Design review of a minibinder against an Oleiphilus BLUF domain-containing protein

The starting design is a 72-residue minibinder that lays its second helix across a largely helical patch of a BLUF domain-containing protein from an unclassified Oleiphilus, with its second strand alongside. Every structure and binding outcome described here is computed, not measured.

Target sequence: MTETANLYVSQALTDFTVEELEALQQISYSNNLVLEISGYLYFENHRFFQYLEGEDSVVHQAFERIKKDPRHKIIGVLEQQDIVRRFPDWSIKWLQSSIFANLNLEKLLIDHLSIMSNFKNDGPDFSGSAFQIVDTLSKHQIQLS

Starting design: MKLLAEYELVSDSGRIFEVPVFEDPEEDSPNYEEIVAFQKKIKEIYEKKIKLSDEEILMLVTQYYFKIYELQ

A model of the two together, with the target as the first chain:
Amino acid sequence: MTETANLYVSQALTDFTVEELEALQQISYSNNLVLEISGYLYFENHRFFQYLEGEDSVVHQAFERIKKDPRHKIIGVLEQQDIVRRFPDWSIKWLQSSIFANLNLEKLLIDHLSIMSNFKNDGPDFSGSAFQIVDTLSKHQIQLS
Amino acid sequence: MKLLAEYELVSDSGRIFEVPVFEDPEEDSPNYEEIVAFQKKIKEIYEKKIKLSDEEILMLVTQYYFKIYELQ
């Protein structure tokens, strides 16, 4: 039994209110708990990133549903196979700034996937540094109230 | 570390990177020489309007952020 990490960035196609983001968080939390998916969800400036990890087929099916949501468009995606979980307790990071107010790792991660998407198959591979940012984020206490 | 400025670096494609620059760390700090060098490079790119690619700025900023993060 092996596990997969999926990391994506998307562009919001609607203006999400705080209430709509809270509803999305609640639905994601409930679904991920049942499916044993853990991860991290971030939204700022009309862009999402989400990191999800879990059993291979479960993560694949979850990402297929995420791709079909008309409220956003996927900009880029990375996957790692045969992982060890980074967020064994499920959590969601909100519009709150990063722990270091002036060192926004979440924005840097969005830039990684956005820039890689421009090169298709023949550009530089930033997946290593993208997952290093995810590792860094996982070492901080990401507590939602 | 005390924030001194936030430099807006603009790549040759027009992508904007907002990069913080801090007071230099103490000379005996880990990564002192690298951080000082990174901050000088960032200031030079901004002041001279040096046009770098998205990839070049991303790599520079990523390496810089990890050196700053290691001080925390």

Along that helix, binder Leu58, Val61, Thr62 and Tyr65 meet a surface that includes target Leu103, Leu108, His112 and Ile115. Binder Phe66 lies against target Gln132 and Ile133, and binder Tyr69 reaches target Phe100, Thr136 and His140. From the strand, binder Arg15 forms a salt bridge with target Asp111. All replacements below are in the binder.

If Leu3Met/Phe17Met/Tyr65Phe is introduced, as in the first trial, binding is predicted to suffer. Met3 only grazes target Asn102, where the leucine packed, and binder Gln72 leaves target Phe100. Met17 still meets target Asp111, and Phe65 keeps the tyrosine's contacts with target Leu103, Leu105 and Leu108. No single replacement can be blamed, and the starting design stays.

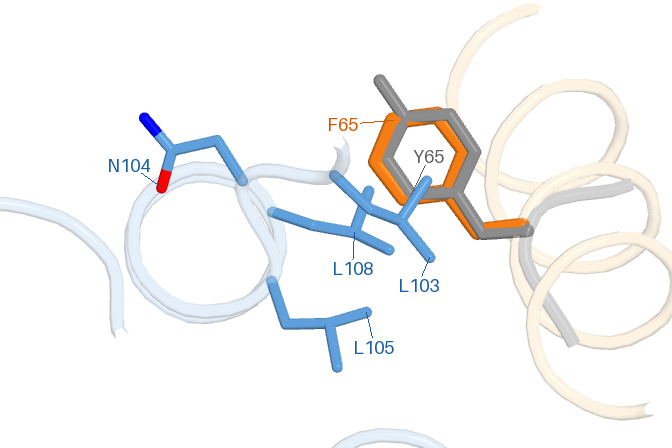
Tyr65Phe beside target Leu103, Leu105 and Leu108, with the old side chain gray, the new one orange and target residues blue. The close-ups each come from a single predicted structure, whose polar contacts are dashed; the discussion ignores those that don't recur across predictions.

With the starting design as the baseline, Pro20Asp sharply lowers predicted affinity. The strand proline packs against target Asn102, whereas aspartate finds no lasting partner. Binder Glu18 gains a salt bridge to target Lys107, but binder Leu3 and Leu58 lose contacts. The proline ring probably supplies both a compact nonpolar surface and a backbone restraint.

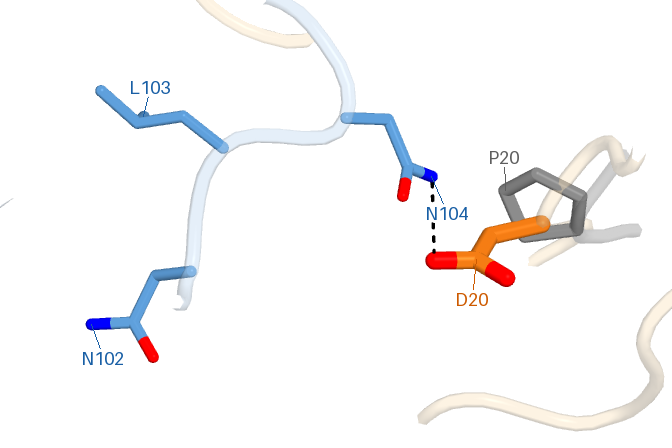
Pro20Asp near target Asn102, Leu103 and Asn104.

The Arg15Ser/Phe17Leu/Phe66Met variant is expected to lose affinity. Ser15 still touches target Ile115 and removes a like-charge approach to target Arg47, but gives up the salt bridge to target Asp111. Leu17 only brushes the target, and Met66 trades target Ile133 for Thr136. The lost bridge is a plausible cause, though this trial does not isolate it.

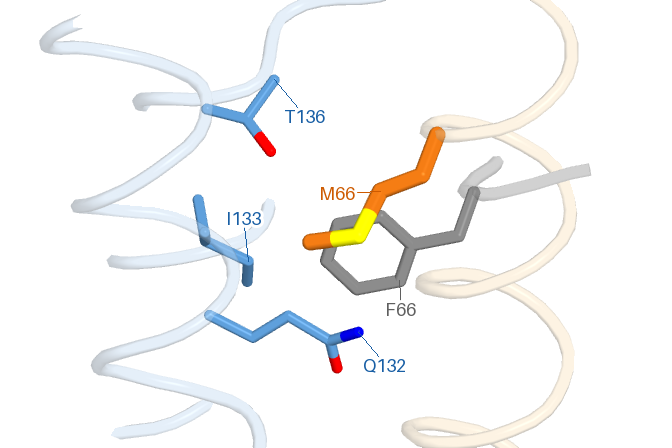
Phe66Met with target Gln132, Ile133 and Thr136.

When introduced together, Val21Thr/Phe66Leu/Tyr69Leu has little effect on modelled binding and is not kept. Position 21 has no stable target contact with either side chain. Leu66 holds target Gln132 but releases Ile133. Leu69 loses the hydrogen bond to target His140 while adding packing against target Leu103 and Leu105, so gains and losses may cancel.

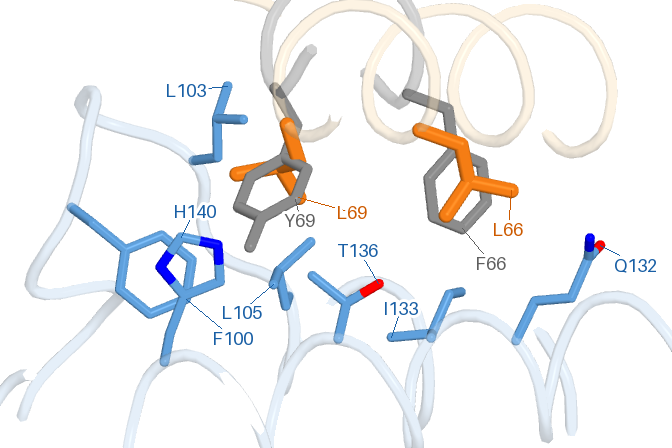
Tyr69Leu and Phe66Leu among target Phe100, Leu103, Leu105, Gln132 and Thr136.

Judged against the starting design, Arg15Ser alone greatly diminishes predicted binding. No reliable bound arrangement emerges. Serine is too short and lacks the charge to pair with target Asp111, which suggests that the arginine's bridge outweighs any repulsion from target Arg47. Why the same replacement does less harm alongside Phe17Leu/Phe66Met is unclear.

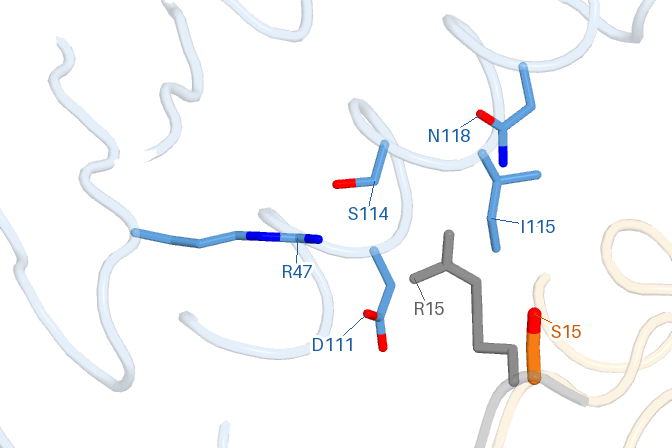
Arg15Ser near target Arg47, Asp111 and Ile115.

With Arg15Leu/Leu58Val/Tyr65Arg, the computed verdict is severe impairment, and the binder's placement is again uncertain. The replacements remove the charge facing target Asp111, shorten the side chain lying among target His112, Ile115 and Phe126, and put a charge where tyrosine met the target's leucines. Any of these could contribute.

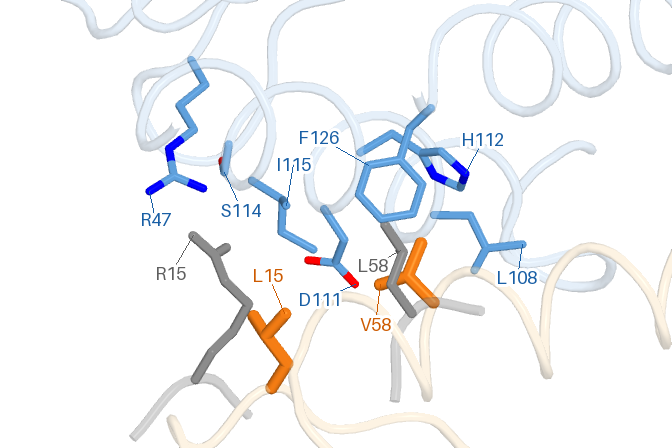
Leu58Val and Arg15Leu with target Asp111, His112, Ile115 and Phe126.

Relative to the starting design, Leu3Asn lowers predicted affinity. This loop leucine rests on target Asn102, and the polar asparagine does not stay in contact. Binder Tyr69 gains contacts with target Leu103 and Leu105, including a backbone hydrogen bond, but binder Gln72 loses target Phe100.

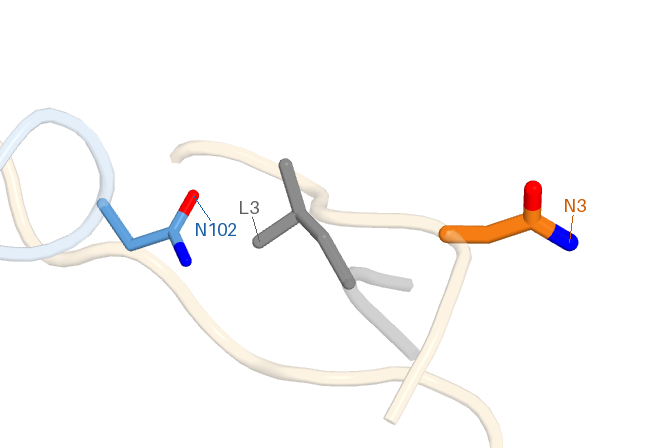
Leu3Asn beside target Asn102.

The Tyr65Ala variant is predicted to gain affinity and becomes the best design so far. In the binder's second helix, the tyrosine covered target Leu103, Leu105 and Leu108, whereas alanine touches only Leu103. Some neighboring contacts disappear, but binder Pro20 now reaches target Leu103, Met59 reaches target His112, and Thr62 shifts from target Leu108 to Ile133. Removing the ring may let the helix settle more comfortably, and alanine itself favors helical structure.

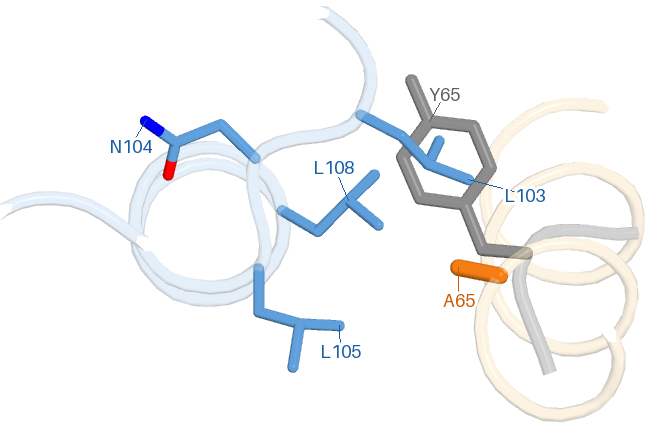
Tyr65Ala facing target Leu103, Leu105 and Leu108.

Added to this new best design, Glu6Ile/Phe38Leu/Tyr69Phe badly impairs modelled binding. In this background, Tyr69 hydrogen-bonds to target Ser98 and the backbone of target Leu103. Phe69 can do neither, and it also leaves target Phe100. Ile6 loses a faint contact with target Asn102. Position 38, in the first helix, has no regular target contact, so any effect there is probably on the binder's fold.

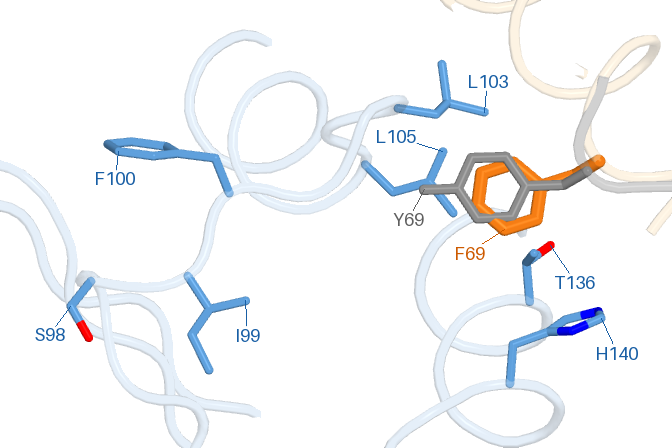
Tyr69Phe with target Ser98, Phe100, Leu103 and His140.

Judged against the best design so far, Ala65Ile gives much weaker predicted binding. Isoleucine adds a contact with target Leu108, but binder Val61 loses that same partner, and the contacts of binder Pro20 with target Leu103 and Met59 with target His112 vanish. A side chain that branches close to the backbone probably crowds this spot, reversing part of the adjustment that alanine allows.

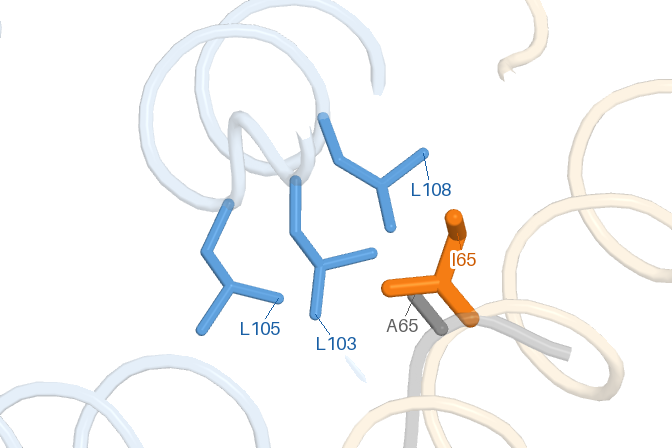
Ala65Ile against target Leu103, Leu105 and Leu108.

If Tyr69Phe is introduced alone, the prediction is impaired binding. The ring still packs against target Phe100, Leu105, Thr136 and His140, but the hydrogen bonds to target Ser98 and the Leu103 backbone are gone. The hydroxyl therefore appears useful in this setting. The milder decline suggests that Glu6Ile/Phe38Leu added a cost of its own in the earlier combination.

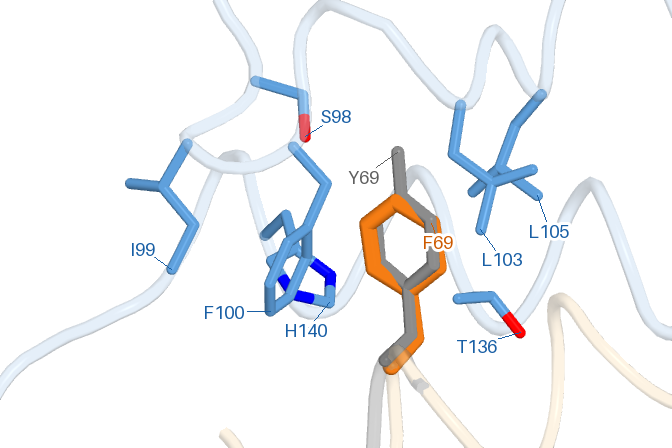
Tyr69Phe amid target Ser98, Phe100, Leu103, Leu105 and Thr136.

With the best design so far as the baseline, Glu33Lys leaves predicted affinity about where it is and is not adopted. Neither side chain at this first-helix position engages the target, which probably explains why reversing the charge is tolerated.

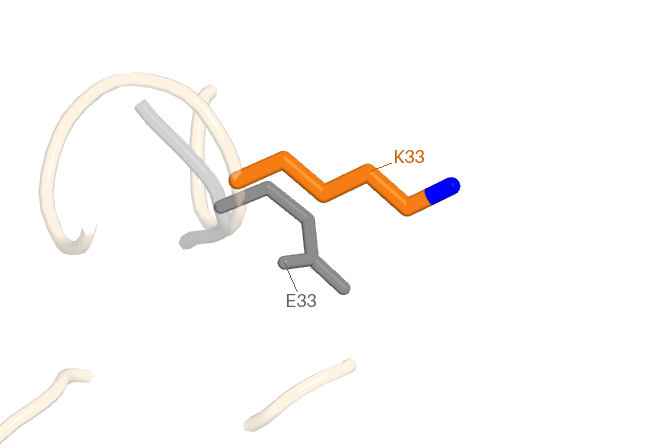
Glu33Lys, with no target residue close enough to be drawn.

The Leu3Asn variant, now made in the Ala65 background, is expected to lose affinity. Leucine only skims target Asn102 here and asparagine has no settled contact, while binder Gln72 loses its packing on target His140. These small changes hardly explain the result, and the leucine may also help organize the binder itself.

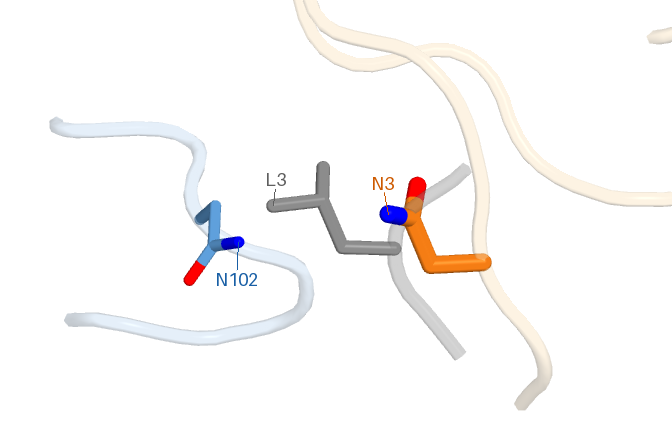
Leu3Asn near target Asn102.

When introduced into the best design so far, Asp54Ile/Phe66Asn/Gln72Met strongly impairs predicted binding and leaves no trustworthy model of the complex. The original residues touch target Ile115, target Gln132 and Ile133, and target Ile99, Phe100 and His140, respectively. A small polar asparagine seems poorly suited to cover Ile133, but the three effects cannot be separated.

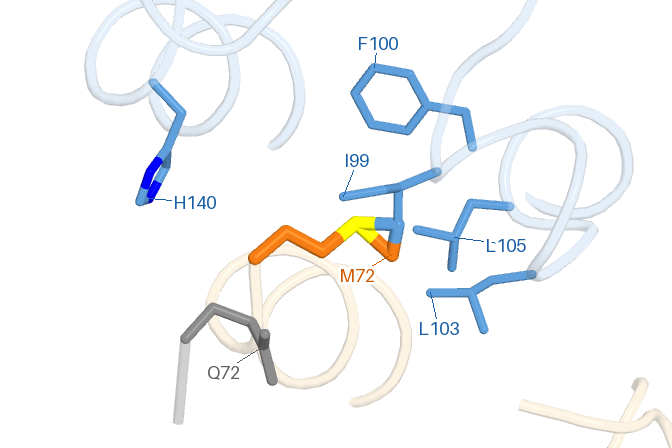
Gln72Met near target Ile99, Phe100 and His140.

Judged against the best design so far, Glu55Val/Phe66Leu/Tyr69Phe confers improved predicted binding and takes its place. Val55 keeps the glutamate's contacts with target Pro124 and Phe126 and adds Phe119, putting a nonpolar side chain in a nonpolar corner. Leu66 retains target Gln132 and Ile133 and adds Thr136, while binder Gln63 gains a hydrogen bond to Gln132. Phe69 gives up the tyrosine's hydrogen bonds but packs against target Ser98, Phe100, Leu103, Leu105 and Thr136. Since Tyr69Phe alone is unfavorable, the gain presumably depends on one or both of its companions.

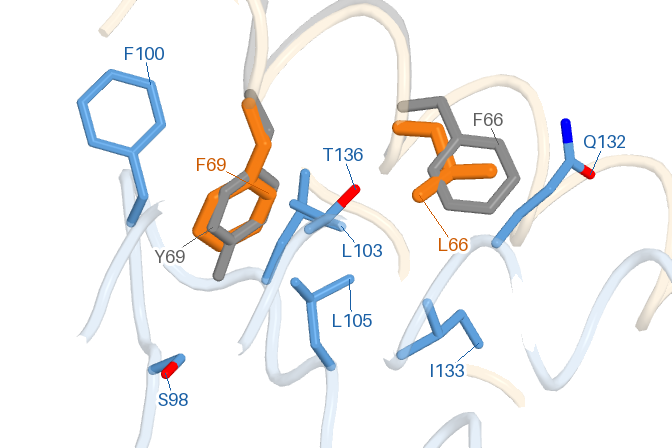
Tyr69Phe and Phe66Leu with target Phe100, Leu103, Leu105, Gln132, Ile133 and Thr136.

If Val36Ile is added, the computed verdict is essentially no change, and it is not carried forward. Both side chains at this first-helix position stay clear of the target. Binder Phe69 picks up target His140, without evident benefit.

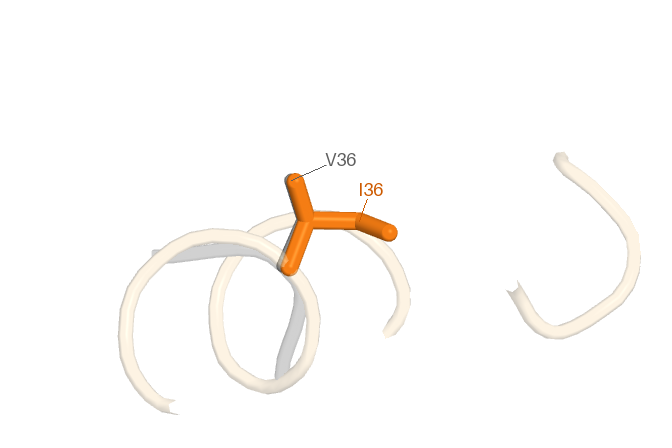
Val36Ile, with no target residue near enough to show.

Compared with the best design so far, Asp54Asn keeps predicted affinity at baseline, so aspartate stays. Both residues pack against target Ile115, which binder Phe17 now also touches. The negative charge seems dispensable when the side chain's size and shape are preserved.

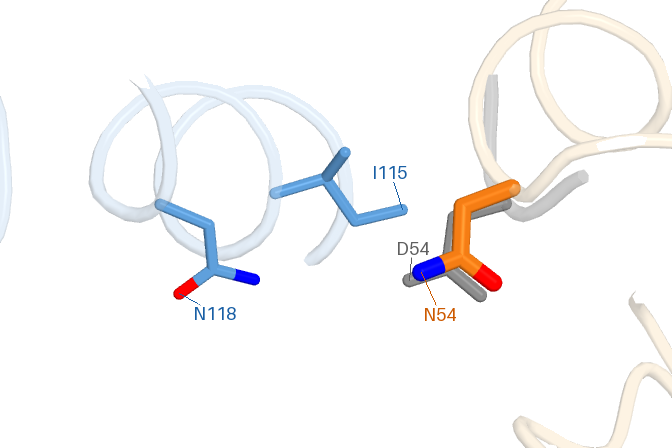
Asp54Asn beside target Ile115 and Asn118.

The Ile68Arg variant is predicted to lose affinity. Near the end of the second helix, isoleucine packs against target Phe100 and Leu103, while arginine makes no lasting contact. Binder Val55 also loses target Phe126, and binder Gln72 loses its hydrogen bond to target His140. A long, charged side chain is probably a poor match for this hydrophobic patch.

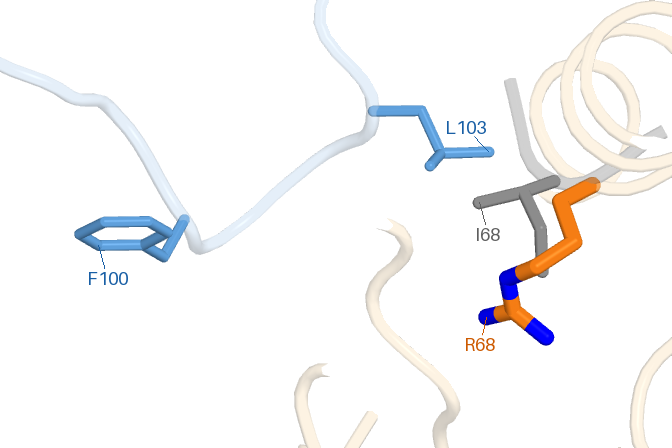
Ile68Arg with target Phe100 and Leu103.

The best design overall carries Glu55Val/Tyr65Ala/Phe66Leu/Tyr69Phe. It is predicted to bind better than the starting design, and its interface is modelled with confidence.

Final design: MKLLAEYELVSDSGRIFEVPVFEDPEEDSPNYEEIVAFQKKIKEIYEKKIKLSDVEILMLVTQYALKIFELQ

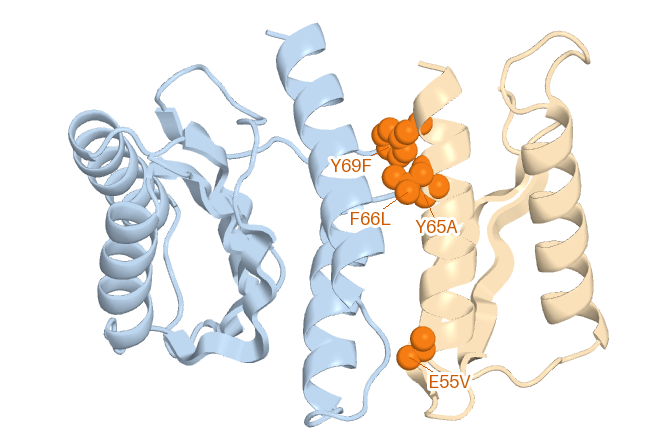
The final complex, with the target pale blue, the binder pale orange and side chains that differ from the start shown as orange spheres.

For this target, the predictions favor a largely nonpolar helix face supported by a strand. On the strand, they favor arginine at binder position 15 to pair with target Asp111, and proline at 20 against target Asn102 and Leu103. On the helix, they favor a small alanine at 65 and hydrophobic isoleucine at 68, beside target Leu103. Binder Leu58 sits centrally among target His112, Ile115 and Phe126, although it is never tested alone.

Val55 against target Phe119, Pro124 and Phe126, Leu66 against target Ile133 and Thr136, and Phe69 against target Phe100 and Leu105 are favored as a set. Without the other two, position 69 does better as tyrosine. Position 54 accepts aspartate or asparagine, and positions 33 and 36 tolerate the replacements tried. The predictions argue against removing the arginine at 15, adding bulk at 65, and placing asparagine at 3, aspartate at 20 or arginine at 68.